The target is an HTH hxlR-type domain-containing protein: MVTIANPPPELRATPRAEECAVEKALAVVGAKWTLIVLHHLMDGPRRFGDLQRLVPAASPKMLTVRLRELEQLGLLTRTVHAEIPPRVDYQLTAQGRSLRPIIDSIEKWGRSLRPARRSG

The starting design is an 89-residue minibinder: SKDEAKELVIFAAESLIAEKGPEFLIEIMNKSKEERVAEVRELLGDEVDELSDEEVDESLTAVIKKFAKAYEGNEEVQEALEAFLDSLQ

Predicted complex (target, then binder):
Amino acid sequence: MVTIANPPPELRATPRAEECAVEKALAVVGAKWTLIVLHHLMDGPRRFGDLQRLVPAASPKMLTVRLRELEQLGLLTRTVHAEIPPRVDYQLTAQGRSLRPIIDSIEKWGRSLRPARRSG
Amino acid sequence: SKDEAKELVIFAAESLIAEKGPEFLIEIMNKSKEERVAEVRELLGDEVDELSDEEVDESLTAVIKKFAKAYEGNEEVQEALEAFLDSLQ
């Protein structure tokens, strides 16, 4: 392969520091259902059943795993209320809510995507 | 790890038992150990593969006791709890 001595700037590799930050962000938000769960928690605390109804395509297993991961990352708090009847609520932390602009940008970009071209 | 898998059982059980309420809690307390473990494995799949049946049921039992005691004024729950606790001894 012939290597071009002066590739266009937009094709040059970026310094590793920027790639580490993107990798770090994707480790948090790149798993399936993660951003959708965060999105629905932006409107306030939710119970597990609320999230199941809001994200019906996520199996109970997947929803459970994602909520546990988000709690461990400090993006939501889980509160077990030992009242009658007992209640468990999920609520975003301030750090979790700070993802709102990112979620909004992804939604806007998603709306701009064309449907896949049909082959036929 | 085993510790993380046990915490996941507790996490899931607390969330679902609280959501489904006392009728579901009574139903679980009336099941055999084998039936309770099977339901956890159906729910969580490979996330709990490293746990023995005893380890799964111990984690689930801790949640059942906690939530059943929170229903102090519910006679049906308390009767089921007494039978459940007897079955563990």

The site spans target helices carrying F48, P60, K61, T64 and R68, strands carrying R78, V80, V88 and Y90, and loops that include R47 and A82 through P86. It mixes positive charges with nonpolar patches. The binder meets it mainly with helix 1, supported by helices 3 and 4 and nearby loops.

All structures here, and all gains, losses and ties, are computed rather than measured. Each trial alters the best design so far, the incumbent.

## Trial 1: L8→P

What does proline do at position 8, in the binder's helix 1?

Prediction: L8→P scores far below the incumbent. The leucine rests against target R68, whereas the proline variant has no reliable bound structure. Proline lacks a backbone NH and probably disrupts the helix.

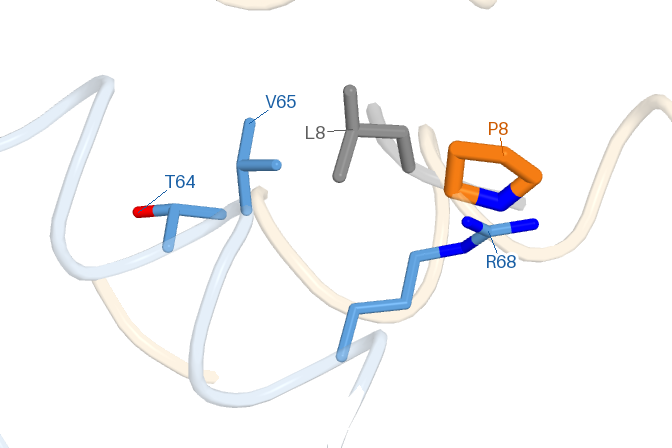
L8→P near target T64, V65 and R68, with the old side chain gray, the new one orange and target residues blue. The close-ups each come from a single predicted structure, whose polar contacts are dashed; the text counts only contacts that most of the models share.

## Trial 2: E14→W, F67→Y

How do tryptophan in helix 1 and tyrosine in helix 4 fare?

Prediction: Predicted affinity is lower. W14 lies against target R78, V80 and V88 but gives up glutamate's salt bridge to R78. Y67 keeps target P86 and loses V80. Either change could be responsible.

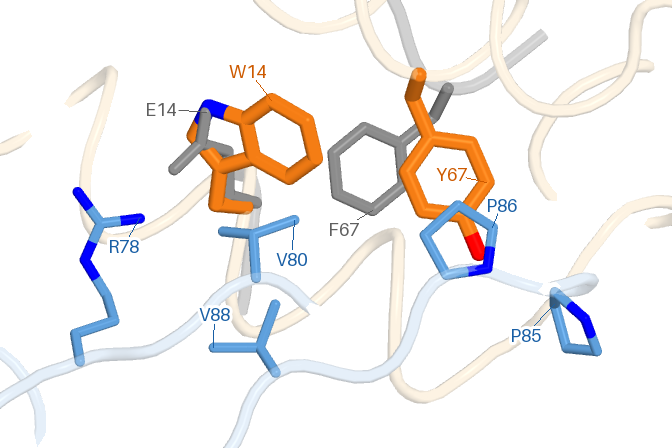
E14→W and F67→Y with target R78, V80, P86 and V88.

## Trial 3: L8→F, E47→D

What follows from a ring in helix 1 and a shorter acid in a loop?

Prediction: The pair is inferior by the score. F8 meets target R68 just as leucine does, while D47 loses the contact with target V65, perhaps for lack of reach.

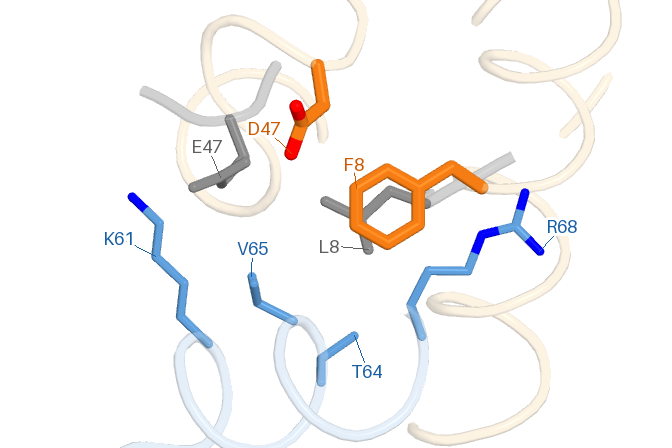
L8→F and E47→D with target K61, T64, V65 and R68.

## Trial 4: A18→Y, E19→Y

Do two tyrosines suit the loop after helix 1?

Prediction: They bring a large predicted loss, and the binder's placement becomes uncertain. In the incumbent, A18 sits against target R87 and V88 and makes a backbone hydrogen bond to R47, while E19 forms salt bridges with target R47 and R53. Crowding and lost charge pairing are both plausible causes.

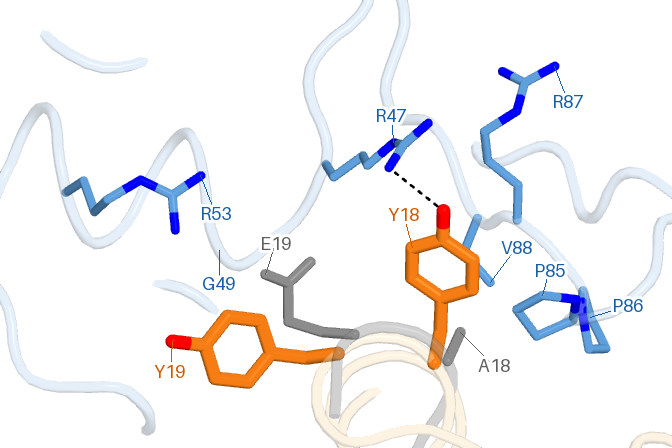
A18→Y and E19→Y with target R47, G49, R53, R87 and V88.

## Trial 5: F11→I, L43→M

What about isoleucine in helix 1 and methionine in helix 3?

Prediction: This design scores above the incumbent, and both changes are carried forward. F11 contacts target T64, L67, R68, R78 and Y90; I11 keeps only the arginines. M43, like leucine, rests on target P60. The contacts do not explain the gain, though the smaller isoleucine may fit more comfortably.

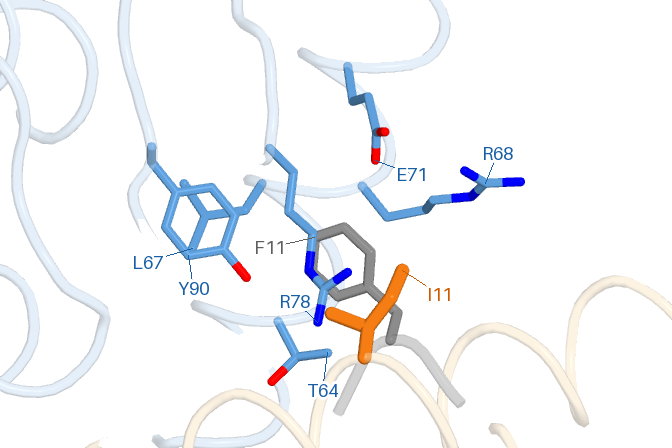
F11→I among target T64, L67, R68, R78 and Y90.

## Trial 6: L8→I, M43→F

How does isoleucine in helix 1 combine with a ring in helix 3?

Prediction: The variant is expected to be a weaker binder. I8 retains target R68 but loses V65, which L8 reaches in the incumbent. F43 stays on target P60. Binder E7 gains a salt bridge to target R68, and binder E4 loses its hydrogen bond to target Q72. Neither change can be singled out.

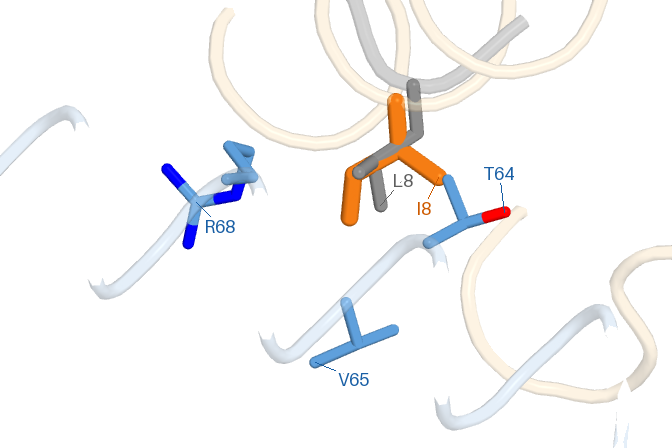
L8→I beside target T64, V65 and R68.

## Trial 7: M43→Y, A70→P

What happens with tyrosine in helix 3 and proline in the loop after helix 4?

Prediction: Predicted affinity is higher, and both changes join the incumbent. Y43 keeps the contact with target P60. Where A70 only grazes target E83, I84 and P86, P70 settles against P86. Proline may steady the loop, but its share of the gain is unknown.

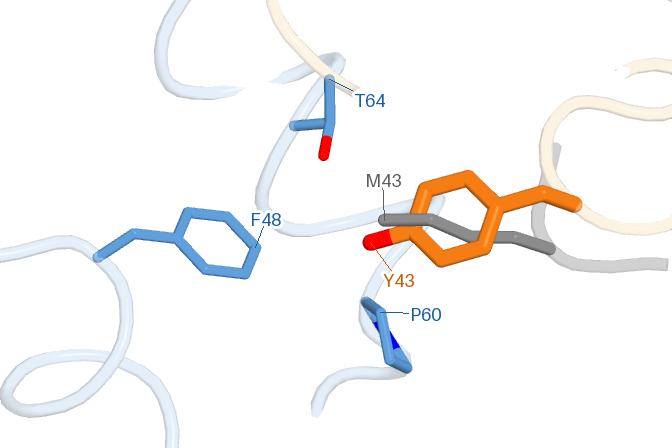
M43→Y with target F48, P60 and T64.

## Trial 8: E4→Q, A18→G

What if helix 1 sheds a charge and the following loop a methyl group?

Prediction: The result is far inferior by the score. E4 has a salt bridge to target R68 and a hydrogen bond to Q72, while neutral Q4 merely brushes both. Position 18 makes only faint contact before and after. Lost charge pairing or glycine's flexibility may outweigh the new contacts of binder L8 and I11 with target T64.

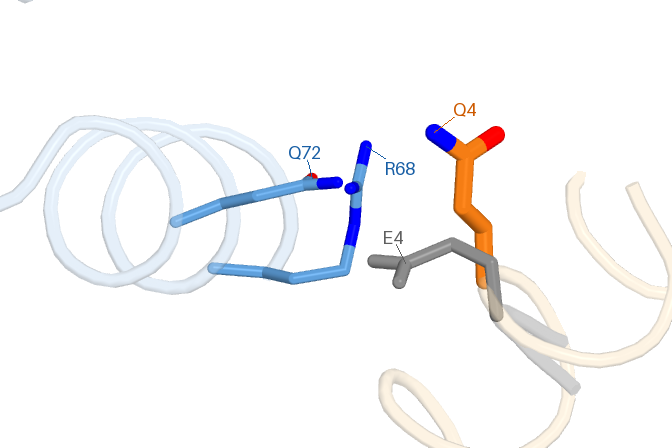
E4→Q beside target R68 and Q72.

## Trial 9: Y43→M, F67→Y

How does restoring methionine in helix 3 go with tyrosine in helix 4?

Prediction: The two designs score about level, so the incumbent stays. M43 still meets target P60. Y67 keeps target V80 and P86 but loses V88. Target P86 also gains binder I17 and A18 as partners and loses binder Y71. The effects may be small or may cancel.

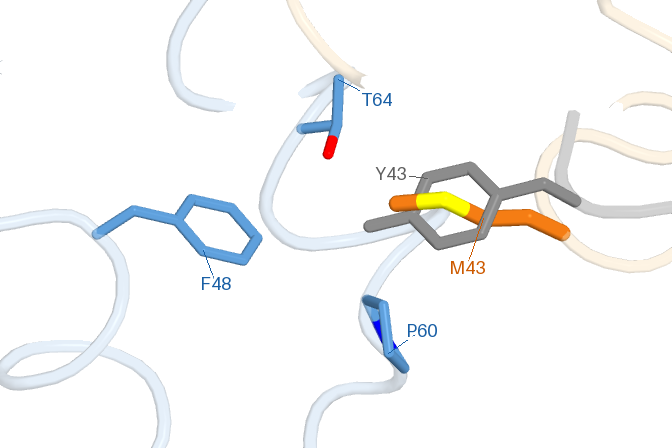
Y43→M with target F48, P60 and T64.

## Trial 10: A18→W, L44→V

What comes of a bulkier loop residue and a smaller one in helix 3?

Prediction: Predicted affinity is far lower, and no dependable complex emerges. In the incumbent, A18 skims target P86, R87 and V88, and L44 hardly reaches target K61. Tryptophan may not fit at 18, since light contact need not mean spare room.

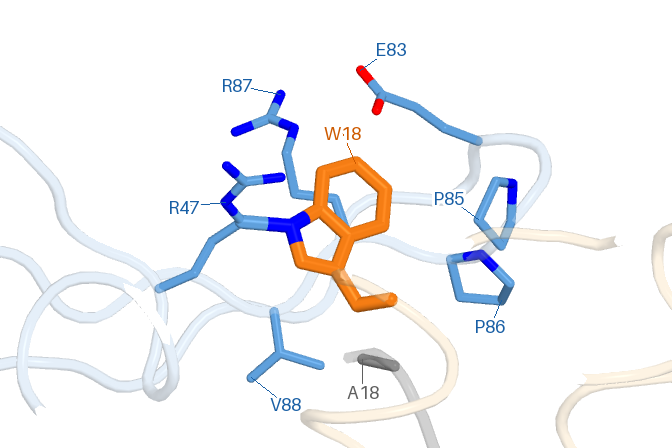
A18→W near target R47, P86, R87 and V88.

## Trial 11: I11→F, S87→K

What if phenylalanine returns to helix 1, with lysine added in helix 5?

Prediction: The pair scores below the incumbent. F11 adds contacts with target T64, L67, E71 and Y90, but binder E4 loses its bonds to target R68 and Q72. Binder position 87 has no lasting target contact either way. Together with trial 5, this suggests that the ring's extra packing comes at a cost elsewhere.

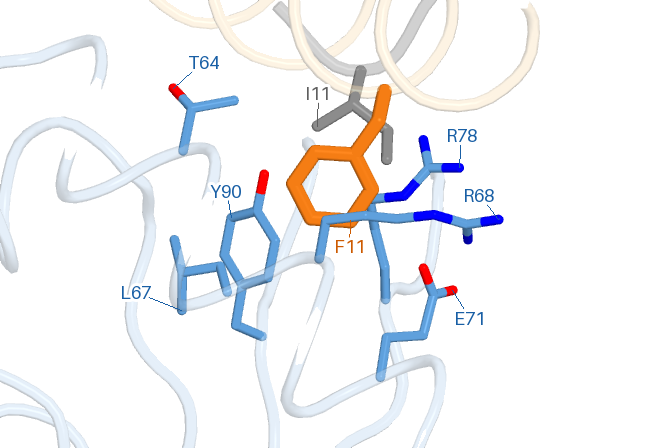
I11→F among target T64, L67, R68, E71, R78 and Y90.

## Trial 12: E14→M

How does methionine compare with glutamate at this helix 1 position?

Prediction: E14→M alone gives a large predicted loss. It removes the acid that pairs with target R78, and the binder can no longer be placed with confidence. That salt bridge is probably an anchor.

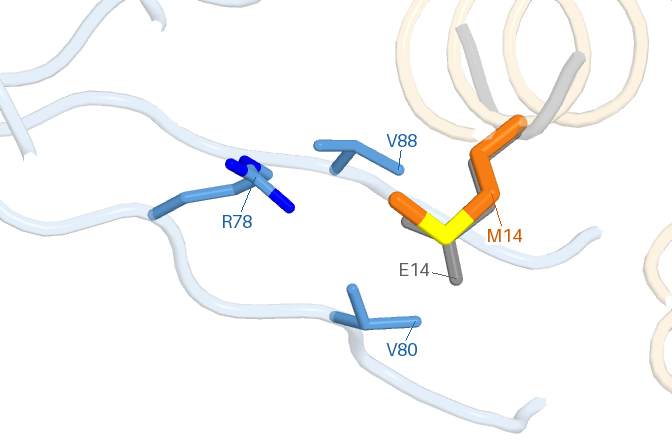
E14→M beside target R78, V80 and V88.

## Trial 13: E7→D, L44→I

What do conservative changes in helices 1 and 3 achieve?

Prediction: The variant is expected to be a much weaker binder. E7 forms a salt bridge with target R78, but the shorter D7 pairs with R68, and binder E4 loses its bonds to target R68 and Q72. I44, like leucine, scarcely meets target K61. The two acids may now compete for one arginine.

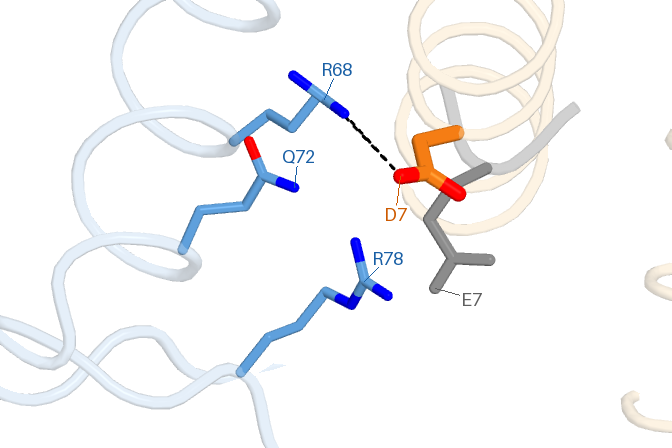
E7→D with target R68, Q72 and R78.

## Trial 14: I11→R, G45→E

How do new charges in helix 1 and the loop after helix 3 fare?

Prediction: Predicted affinity is essentially unchanged, and neither change is kept. R11 retains isoleucine's partners and adds a salt bridge to target E71. E45 pairs with target K61, which glycine only grazes. However, R11 lies near the like-charged target R78, and binder E4 loses its salt bridge to target R68, possibly offsetting the additions.

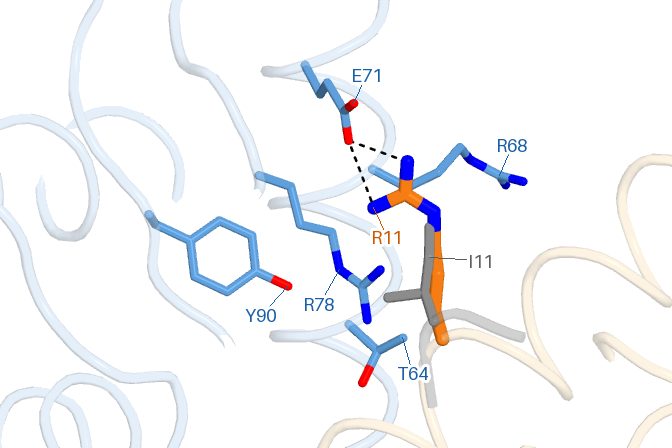
I11→R among target T64, R68, E71, R78 and Y90.

## Trial 15: S15→H

What does histidine do in place of serine in helix 1?

Prediction: S15→H is far superior by the score and is carried forward. Serine rests against target F48. Histidine keeps that contact, extends to T64, V88 and Y90, and hydrogen-bonds to T64 and Y90. Its polar ring appears to fill a partly aromatic recess while satisfying the hydroxyls there. Binder Y43 also gains a hydrogen bond to target T64, although binder Y71 leaves target P85 and P86.

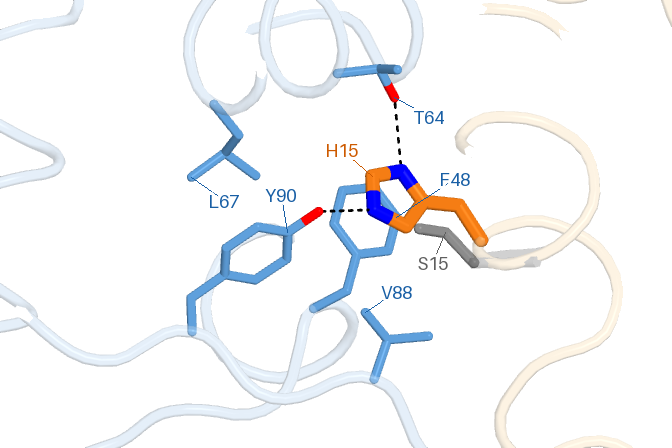
S15→H among target F48, T64, L67, V88 and Y90.

## Trial 16: A12→Y

What does a ring do at another small position in helix 1?

Prediction: A12→Y scores far below the incumbent. Alanine lightly touches target T64, while tyrosine finds no stable target partner. The contacts say little about why, but there may be no room for it.

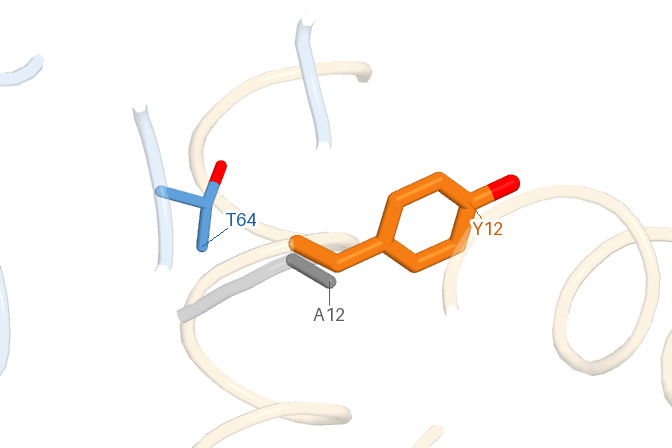
A12→Y beside target T64.

## What this target wants

The best design comes from trial 15, carries F11→I, S15→H, L43→Y and A70→P, and scores far above the start with a confidently predicted interface: SKDEAKELVIIAAEHLIAEKGPEFLIEIMNKSKEERVAEVREYLGDEVDELSDEEVDESLTAVIKKFAKPYEGNEEVQEALEAFLDSLQ

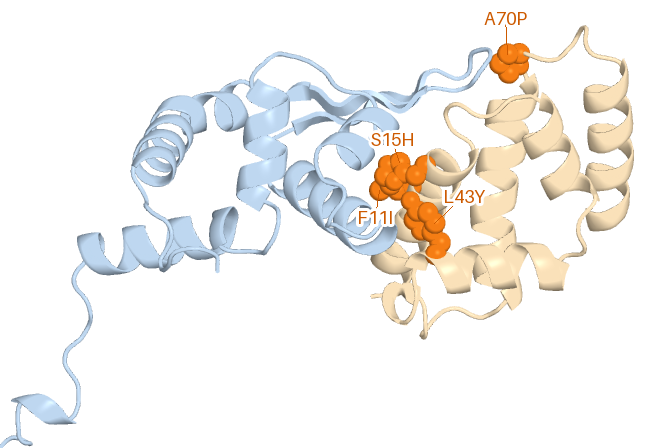
The final complex, with the target pale blue, the binder pale orange and side chains that differ from the start as orange spheres.

The predictions favor a binder whose helix 1 carries the interface. Histidine at 15, packing and hydrogen-bonding among target F48, T64, V88 and Y90, is the only gain traced to a single change. Glutamates at binder 7 and 14 pair with target R78, with the clearest evidence for E14. Leucine at 8 and isoleucine at 11 lay medium-sized nonpolar side chains against target R68. Binder E4 also seems worth keeping, though it is not among the final contacts.

Around that helix, the favored design puts Y43 against target P60 and T64, E19 beside target R47 and G49, and D46 and E47 by target K61. The rings of binder F67, P70 and Y71 cover the target's V80 to P86 stretch.

The predictions disfavor proline at binder position 8, tyrosine at 12 and losing the acid at 14. Paired changes also argue, less directly, against shortening E7, neutralizing E4, placing phenylalanine at 11, or replacing A18 with glycine or a large aromatic.